# Reading an antibody interface, one mutation at a time

The antibody studied here covers a mostly greasy patch of its target, built from helices and the loops between them. Tryptophan, tyrosine, prolines and leucines supply the grease, and arginines add positive charge around it. The target is an insertion element IS402-like domain-containing protein from Streptomyces. Every structure and every binding outcome below is a computer prediction, not a laboratory measurement.

Target sequence: MEALARRLVPDAMWAAAGPLLPDRRPRPQGGGRAAADARAVLVAVVYVVTSGCAWQHLPPSFGVSVPTAHRWFTRWTGADLWRNLCEATSHDPALADWTRAIQECAARRVHT

Starting antibody, heavy and light variable domains: VH: EVKLLESGGGLVQPGGSQKLSCAASGFDFSDSWMSWVRQAPGKGLEWIGEILLTPSLINYTPSLKDKFIISRDNAKNTLYLQMSKVRSEDTALYYCARNQYLAPEYWGQGTTLTVSS VL: DIVMTQAAFSNPVTLGTSASISCRSSKSLLTSNGLNLLYWYLQKPGQSPQLLIYQGSYRVSGVPDRFSSSGSGTDFTLRISRVEAEDVGVYYCAQGLDESFTFGGGTKLEIK

A model of the two together, with the target as the first chain:
């Protein structure tokens, strides 16, 4: 699971995503743990969006509930995360290809 | 209806190269994870690897990664398996599969590669 | 590398009775989320493999409830109650823990 999580959300992608995440839930003291939680949710969301699976088929092995993953997908999409992430990763061709694929899949998911 | 059709098998000489194709229809290929699995005559299943949505996100069985290159062309809804330096042990039925549940879930009927000895 | 071990043949069974197929993993498949990354496939004669069970004990939609999987860690059993003629084939266990999806050698189910 950790290796898959790093393939879906590489460290460089997470570094780019962190500043772009909307500050929806300020964490008074759990900053490190809150960041890990957000990364785990991003991993689960990226899996669902890029795998063609229904939200209810999110494998339990990701350790993120379906309502949580779907709620954060909706919030991030509304904050234009996927486009901003593509722009933030444009300097690395392999990473840019991946974030563009995520953006395209996320766009199709919104209309369904 | 989901359909996967493998092609490009046949007879090849030892030391040669071969490229197999898998034509996909009936689902959104561009947002699906895909796999290659092979089965030698009379033998069990051997996972070769998987590809996510981009060429940079490919995973192979470690002992096979120097022999195979998985690629995809989303505009053509086609998955590929490139083989090099083939040997008699590479004689097998080669399946492509669409992944779901983090596993090969829907399989084509396969294409047979035979390496002459 | 994780090795999945199965006996090549099950004991032949009478139609309508139960069959059990064993699978052993060289490494625990149990994740921190309490799930085993274990899969079961059936390959009927002359056909492509079909997925029956995913991530321990979840049945794929359309798979009859007479197929069930039990066990945890390294030892797993597929149970088929009320065996029918169409259940004949080779059953493979597989693991998806370490990103290198690995099949067992397969167990042939035979009818008396």
């Amino acid at each position: 699971m950790e290796a898959l999580a790093r393939r879906l959300v590489p460290d460089a992608m997470w570094a780019a995503a962190g500043p772009l995440l909307p500050d929806r839930r300020p964490r008074p003291q759990g900053g490190g743990r809150a960041a890990a939680d957000a990364r785990a949710v991003l991993v689960a969301v990226v899996y669902v969006v890029t795998s063609g699976c229904a939200w209810q088929h999110l494998p339990p092995s990701f350790g993120v509930s379906v309502p949580t993953a779907h709620r954060w997908f909706t919030r991030w999409t509304g904050a234009d995360l996927w486009r901003n992430l593509c722009e933030a990763t444009s300097h690395d061709p392999a990473l840019a290809d991946w974030t563009r694929a995520i953006q395209e899949c996320a766009a199709r998911r919104v209309h369904t | 209806e989901v359909k996967l059709l493998e092609s490009g098998g046949g007879l090849v000489q030892p030391g040669g190269s071969q490229k197999l194709s898998c034509a996909a229809s009936g689902f959104d290929f561009s947002d699906s994870w895909m796999s290659w699995v092979r089965q030698a005559p009379g033998k069990g299943l051997e996972w070769i690897g998987e590809i996510l949505l981009t060429p940079s996100l490919i995973n192979y069985t470690p002992s096979l990664k120097d022999k195979f290159i998985i690629s995809r062309d989303n505009a053509k809804n086609t998955l590929y398996l490139q083989m090099s330096k083939v040997r008699s042990e590479d004689t097998a039925l080669y399946y492509c599969a669409r992944n779901q549940y983090l596993a090969p879930e829907y399989w084509g009927q396969g294409t047979t590669l035979t390496v002459s000895s | 590398d994780i090795v999945m071990t199965q006996a090549a043949f099950s004991n032949p069974v009478t139609l309508g009775t139960s069959a059990s197929i064993s699978c052993r993993s060289s490494k625990s498949l149990l994740t921190s989320n309490g799930l085993n990354l274990l899969y079961w496939y059936l390959q009927k004669p002359g056909q492509s493999p079909q997925l029956l069970i995913y991530q321990g004990s979840y049945r794929v939609s359309g798979v009859p409830d007479r197929f069930s999987s039990s066990g945890s860690g390294t030892d797993f059993t597929l149970r088929i109650s009320r065996v029918e003629a169409e259940d004949v084939g080779v059953y493979y266990c597989a693991q998806g823990l370490d990103e290198s999806f690995t099949f067992g050698g397969g167990t042939k189910l035979e009818i008396k």

Residues are counted straight along each chain. In the starting model, heavy-chain W33 and L102 sit among target L4, Y47 and their neighbors, while heavy-chain L53, T54 and L57 lie against target W98. Heavy-chain E50 and light-chain E99 both pair with target R7. Light-chain L35, Q55 and Y58 cover target P60 and S61. At each step, mutations are made to the template, the best design so far, which at first is the starting antibody.

1. The first step is light-chain Q55Y/E99L. Q55 hydrogen-bonds to target S61; E99 packs on A3, bonds to the backbone of L4 and forms a salt bridge with R7. Can a larger ring and a greasy side chain stand in for these polar contacts? The pair scores far below the template, which stays unchanged. The model finds no dependable placement, so no new contacts can be read. Leucine cannot keep a salt bridge with R7, a likely part of the loss, but the two mutations are not separated.

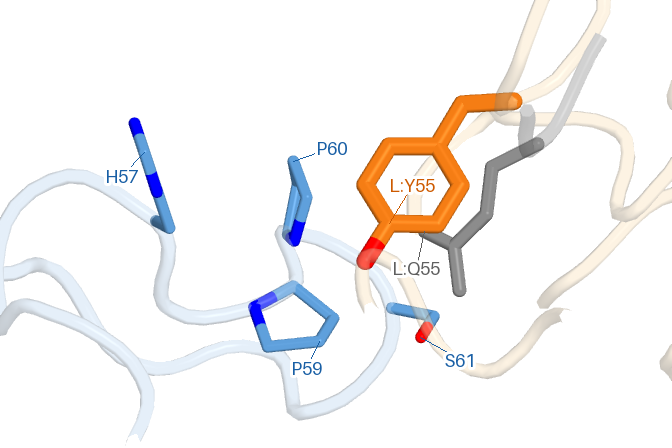
Light-chain Q55Y near target H57, P59, P60 and S61, with the old side chain gray, the new one orange and the target blue. The close-ups each come from a single predicted structure, whose polar contacts are dashed; the description keeps to bonds found in a majority of the models.

2. Next comes light-chain L35V/Q55M. L35 packs on target P60 and S61, and Q55 bonds to S61. What happens when one side chain shrinks and the other trades polarity for grease? Predicted affinity hardly moves, and the template stays. V35 keeps both of its neighbors, while M55 packs on P59, P60 and S61. This new packing may make up for the lost hydrogen bond.

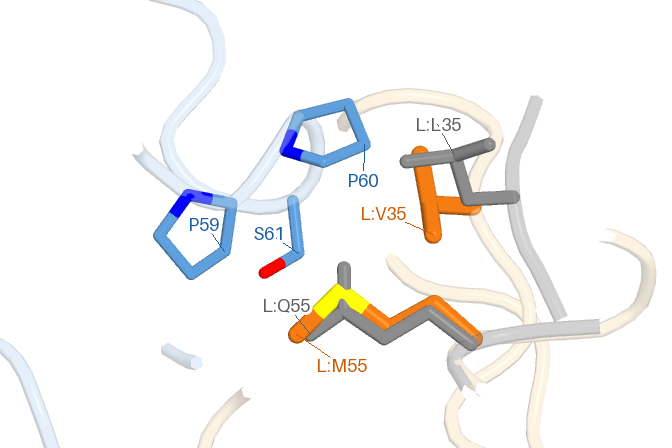
Light-chain Q55M and L35V beside target P59, P60 and S61.

3. Heavy-chain L102 packs on target L4, Y47, P59 and F62. Would L102Y, an aromatic residue among greasy neighbors, suit this spot? It is predicted to impair binding severely, so L102 remains. The modelled complex is too uncertain to show what Y102 touches. Tyrosine's greater bulk, its hydroxyl group or both may be unwelcome here.

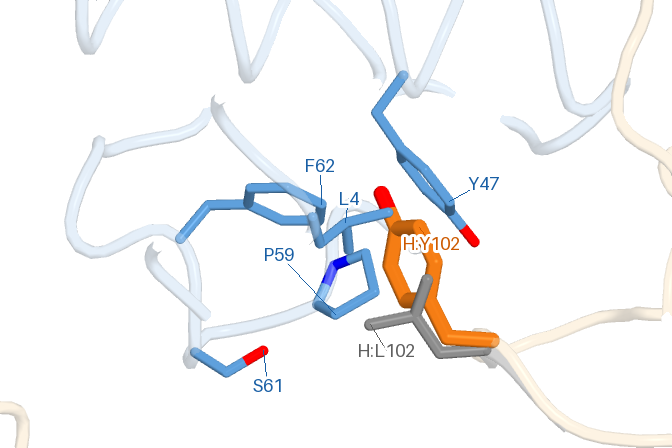
Heavy-chain L102Y, laid onto the earlier design's pose, with target L4, Y47, P59, S61 and F62.

4. Heavy-chain T54 packs on target W98. T54V keeps the side chain about the same size but swaps a hydroxyl for a methyl group. Does that matter? Predicted affinity rises, and V54 joins the template. V54 still packs on W98, so the listed contact is the same; a greasier surface against the tryptophan is the likely benefit.

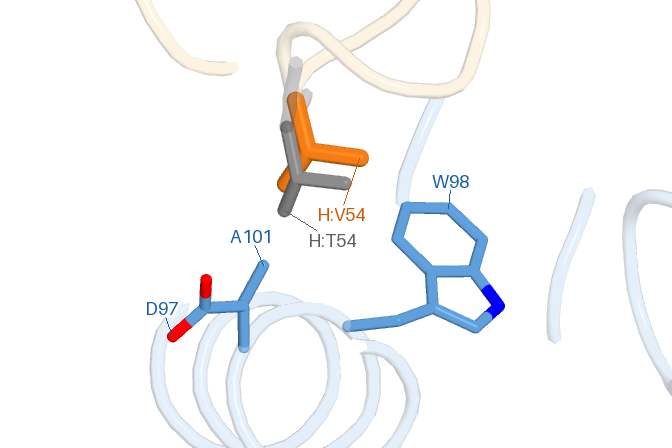
Heavy-chain T54V with target D97, W98 and A101.

5. Heavy-chain L57M/L102F changes two greasy positions at once. L57 packs on target W98; L102 now reaches M1 as well as L4, Y47, P59 and F62. Can a flexible methionine and a flat phenylalanine take over? The pair scores far below the template, and both leucines stay. Neither new residue has a trustworthy placement. Since F102 has no hydroxyl, aromatic bulk alone may be a problem at 102, though L57M could share the blame.

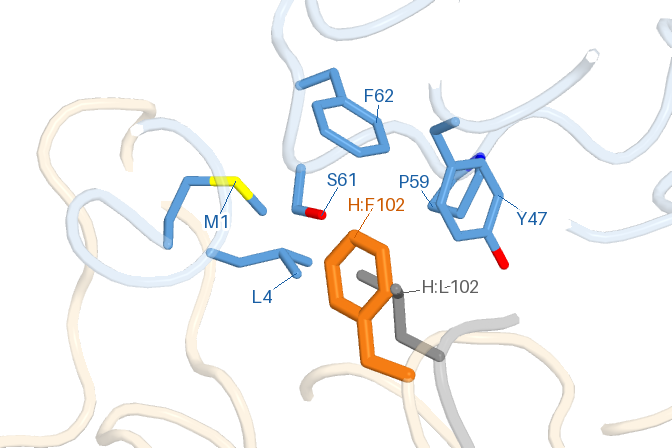
Heavy-chain L102F with target M1, L4, Y47, P59, S61 and F62.

6. Now consider heavy-chain W33N/Y101T. W33 packs on target L4, L8, Y47 and S51 and bonds to the backbone of T50; Y101 packs on H57. Can smaller polar residues do these jobs? Predicted affinity falls sharply, and the template keeps both aromatics. With no reliable pose, the new contacts are unknown. The loss of aromatic surface is a plausible cause, but the step cannot divide it between the two positions.

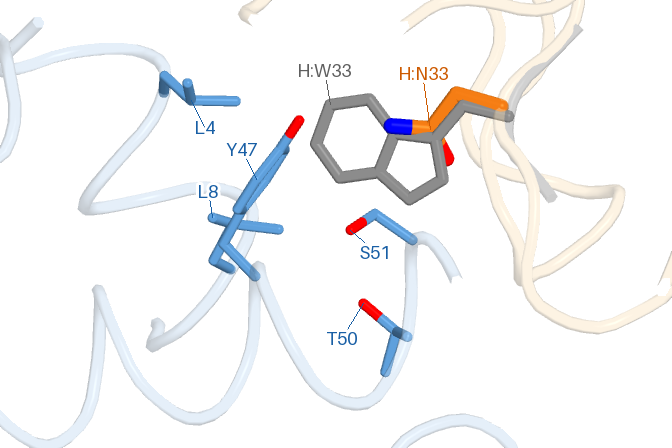
Heavy-chain W33N, laid onto the earlier design's pose, with target L4, L8, Y47, T50 and S51.

7. The next step pairs heavy-chain L102I with light-chain L97V. L102 touches target M1, L4, Y47, P59 and F62, while L97 makes only slight contact with M1. Does moving a branch, or trimming a side chain, change the result? The pair scores above the template, and both mutations are carried forward. I102 keeps all five neighbors, and V97 gains a backbone-to-backbone hydrogen bond with M1. That bond may help, but the gain belongs to the pair.

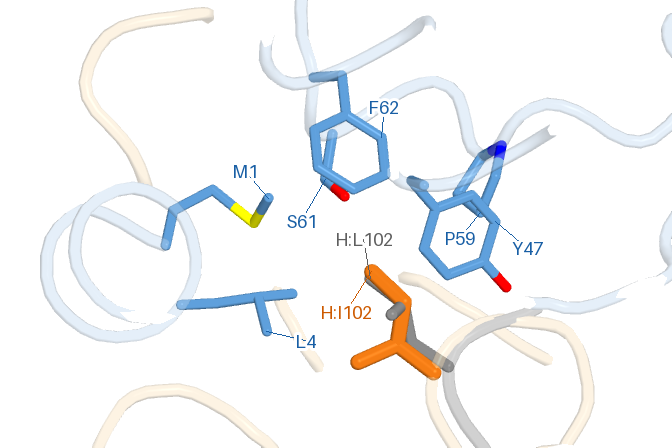
Heavy-chain L102I with target M1, L4, Y47, P59, S61 and F62.

8. Light-chain L35V returns, this time alone and on the newer template. L35 packs on target P60 and S61. Will the smaller residue matter now? It is predicted to improve binding, and V35 is kept. Its own contacts are unchanged, so they do not explain the gain. Elsewhere, heavy-chain L53 now packs on A101, the backbone of heavy-chain I102 bonds to Y47, and light-chain T31 packs on M1; these additions may contribute.

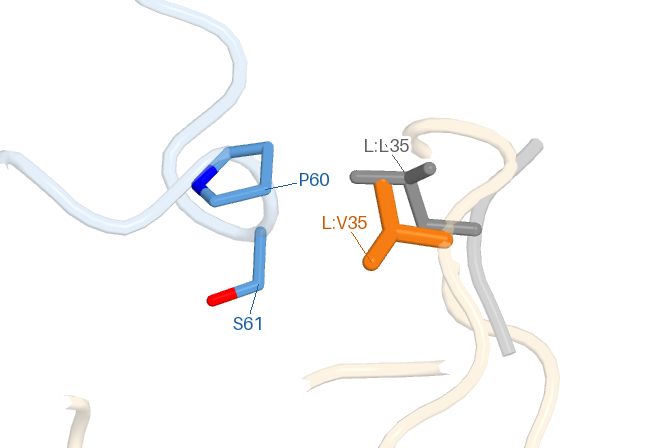
Light-chain L35V with target P60 and S61.

9. Heavy-chain D31N/L52I follows. D31 shares a backbone-to-backbone hydrogen bond with target G52, packs on C105 and forms a salt bridge with R108; L52 only grazes R7 and L8. Is giving up a negative charge near an arginine a poor trade? Predicted affinity increases, and both mutations enter the template. N31 keeps its contacts with G52 and C105, and its side chain bonds to the backbone of V49 and T50. I52 packs on W98. These new contacts may outweigh the lost salt bridge, but the two mutations are not tested apart.

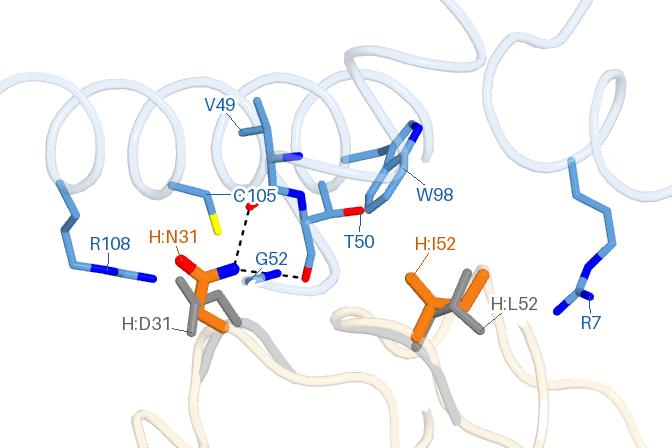
Heavy-chain D31N and L52I with target R7, V49, T50, G52, W98, C105 and R108.

10. In heavy-chain S30I/L57F, S30 lies at the fringe near target C105 and R108, while L57 packs on R7 and W98. Does more greasy surface at both places help? The pair scores below the template, which is retained. F57 still packs on R7 and W98, and I30 scarcely meets R108. Light-chain E99 gains a salt bridge with R7, but N31 loses its side-chain bonds to the backbone of V49 and T50. That loss may matter; which mutation causes it is unclear.

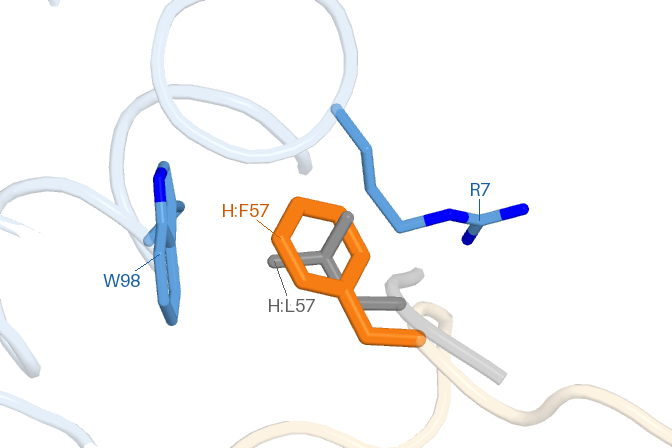
Heavy-chain L57F with target R7 and W98.

11. Heavy-chain W33A tests the tryptophan alone. W33 packs on target L4, L8, Y47 and S51 and bonds to T50. How much rests on this one side chain? Predicted affinity decreases greatly, so W33 stays. A33 has no lasting contact with the target. Heavy-chain Q100 gains contact with H57, but D28 loses its salt bridge with R108 and N31 its bonds to the backbone of V49 and T50. Alanine is probably too small to replace the tryptophan's broad surface.

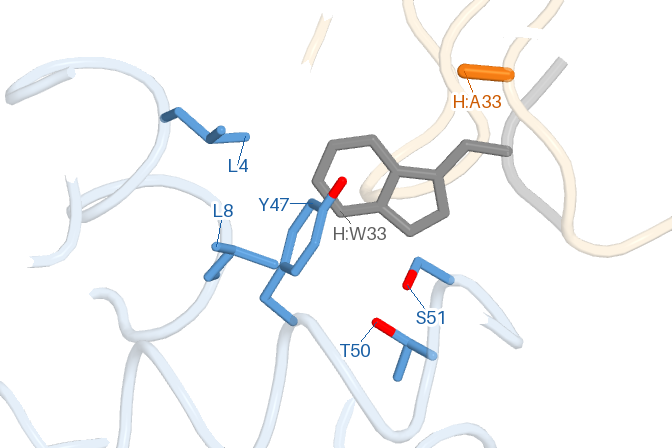
Heavy-chain W33A with target L4, L8, Y47, T50 and S51.

12. Heavy-chain L53 packs on target T50, W98 and A101. L53K adds length and a positive charge. Can lysine fit in? The mutation is predicted to impair binding badly, and L53 is kept. K53 packs on A101 and C105, but its charge lies near that of R108, and N31 loses its side-chain bonds and its packing on C105. Repulsion between like charges is a likely contributor.

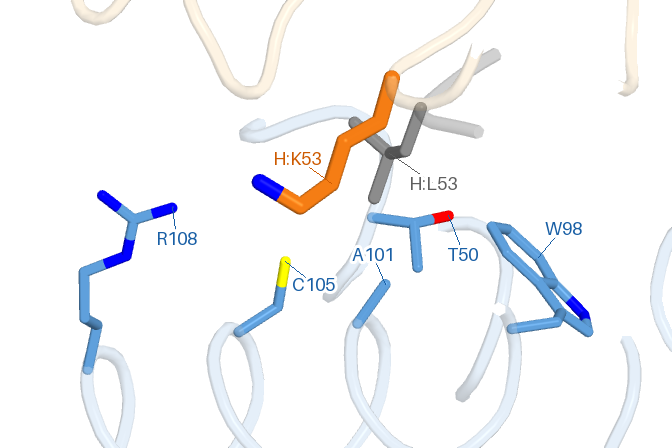
Heavy-chain L53K with target T50, W98, A101, C105 and R108.

13. Light-chain L37 packs on target M1. L37G removes the side chain altogether. Is that contact essential? The variant scores level with the template, which is left as it was. G37 has no steady contact, while light-chain V97 makes a backbone-to-backbone hydrogen bond with M1. That bond may offset the lost packing.

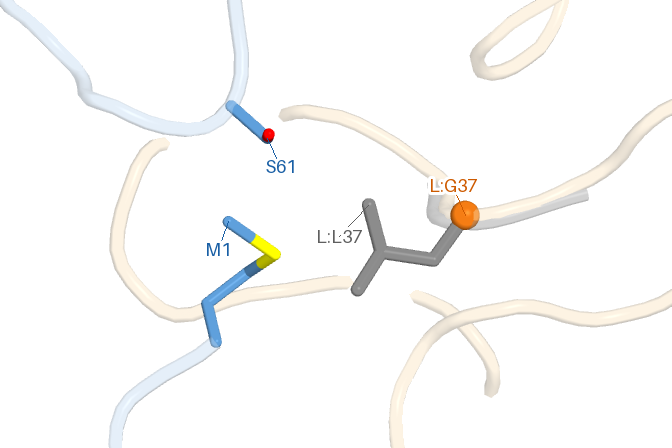
Light-chain L37G with target M1 and S61.

14. Heavy-chain L53D/V54I brings a negative charge to one position and an extra carbon to the next. L53 packs on target T50, W98 and A101; V54 packs on D97 and W98. Does the opposite charge do better at 53? The pair scores far below the template, and neither mutation is kept. D53 holds no steady contact, and I54 keeps W98 but not D97. D28 also loses its salt bridge with R108. Losing greasy packing at 53 is a reasonable explanation, though V54I is not cleared.

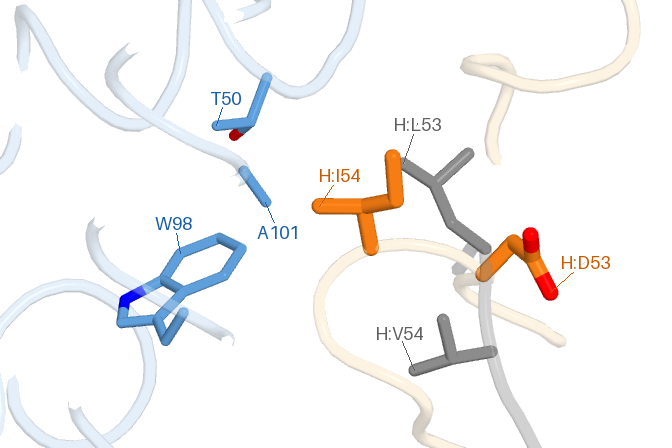
Heavy-chain V54I and L53D, with the old binder laid onto the new pose, near target T50, W98 and A101.

15. In heavy-chain S32V/Y101R, S32 only brushes target T50 and S51, while Y101 packs on H57 and its backbone bonds to Y47. Can arginine replace the tyrosine? Predicted affinity falls, and the template is unchanged. R101 keeps the backbone bond but loses H57, and heavy-chain I102 no longer packs on M1. The lost aromatic contact may be part of the cause; S32V came along, so the share is unknown.

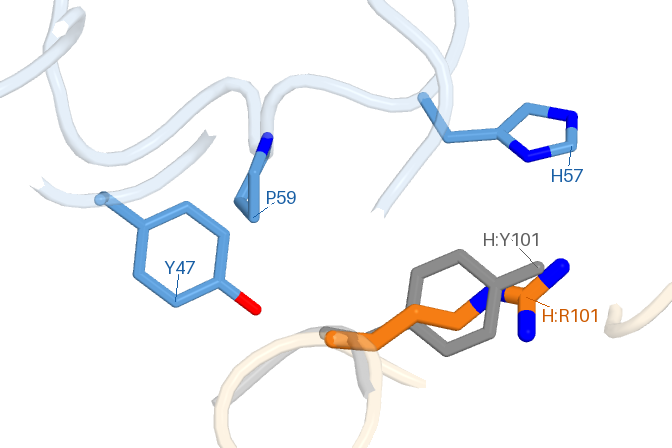
Heavy-chain Y101R with target Y47, H57 and P59.

16. Heavy-chain N59 packs on target R7. N59F offers the arginine a large aromatic face. Is that a better partner? Predicted affinity stays about the same, and N59 remains. F59 still packs on R7. Heavy-chain E50 loses its salt bridge with R7 while light-chain E99 gains one, an exchange that may leave little net change.

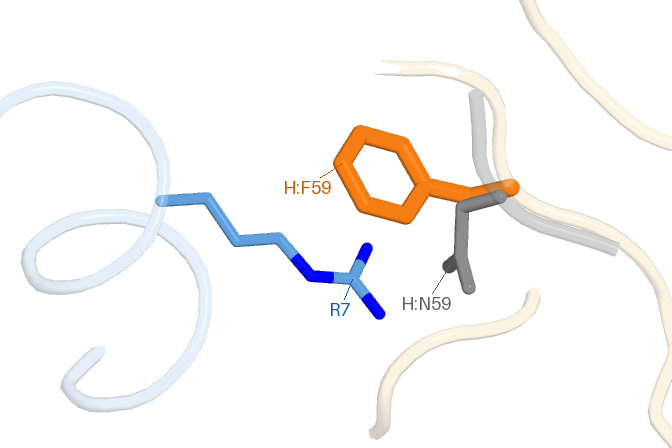
Heavy-chain N59F with target R7.

The best design is therefore the template after step 9, with heavy-chain D31N, L52I, T54V and L102I and light-chain L35V and L97V. It scores far above the starting antibody, although its real binding remains unknown.

Final antibody, heavy and light variable domains: VH: EVKLLESGGGLVQPGGSQKLSCAASGFDFSNSWMSWVRQAPGKGLEWIGEIILVPSLINYTPSLKDKFIISRDNAKNTLYLQMSKVRSEDTALYYCARNQYIAPEYWGQGTTLTVSS VL: DIVMTQAAFSNPVTLGTSASISCRSSKSLLTSNGVNLLYWYLQKPGQSPQLLIYQGSYRVSGVPDRFSSSGSGTDFTLRISRVEAEDVGVYYCAQGVDESFTFGGGTKLEIK

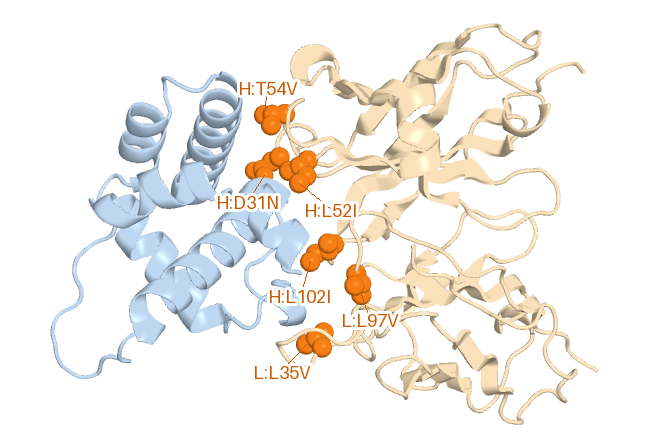
The whole final complex, with the target pale blue, the binder pale orange and the side chains that differ from the start shown as orange spheres.

What does this target want from a binder? The predictions favor a broad aromatic residue at heavy-chain 33, facing target L4, L8, Y47 and S51; alanine alone is costly there. At heavy-chain 102, they favor a branched aliphatic side chain, leucine or isoleucine, and warn against aromatic bulk. Against target W98, they favor leucine at heavy-chain 53 and valine at 54. Lysine at 53 is costly by itself, and aspartate fares badly alongside V54I.

Other lessons are less certain. Asparagine at heavy-chain 31 and isoleucine at 52 are favored together. Tyrosine at heavy-chain 101 looks worth keeping, but both replacements came with other mutations. So did the loss of light-chain E99, whose negative charge suits target R7. Valine at light-chain 35 helps on the later template, yet made no clear difference earlier beside Q55M. Light-chain 37 and heavy-chain 59 appear tolerant of the single changes tried. Overall, the predictions favor well-fitted greasy packing at the center, with polar or charged side chains kept where they have a partner.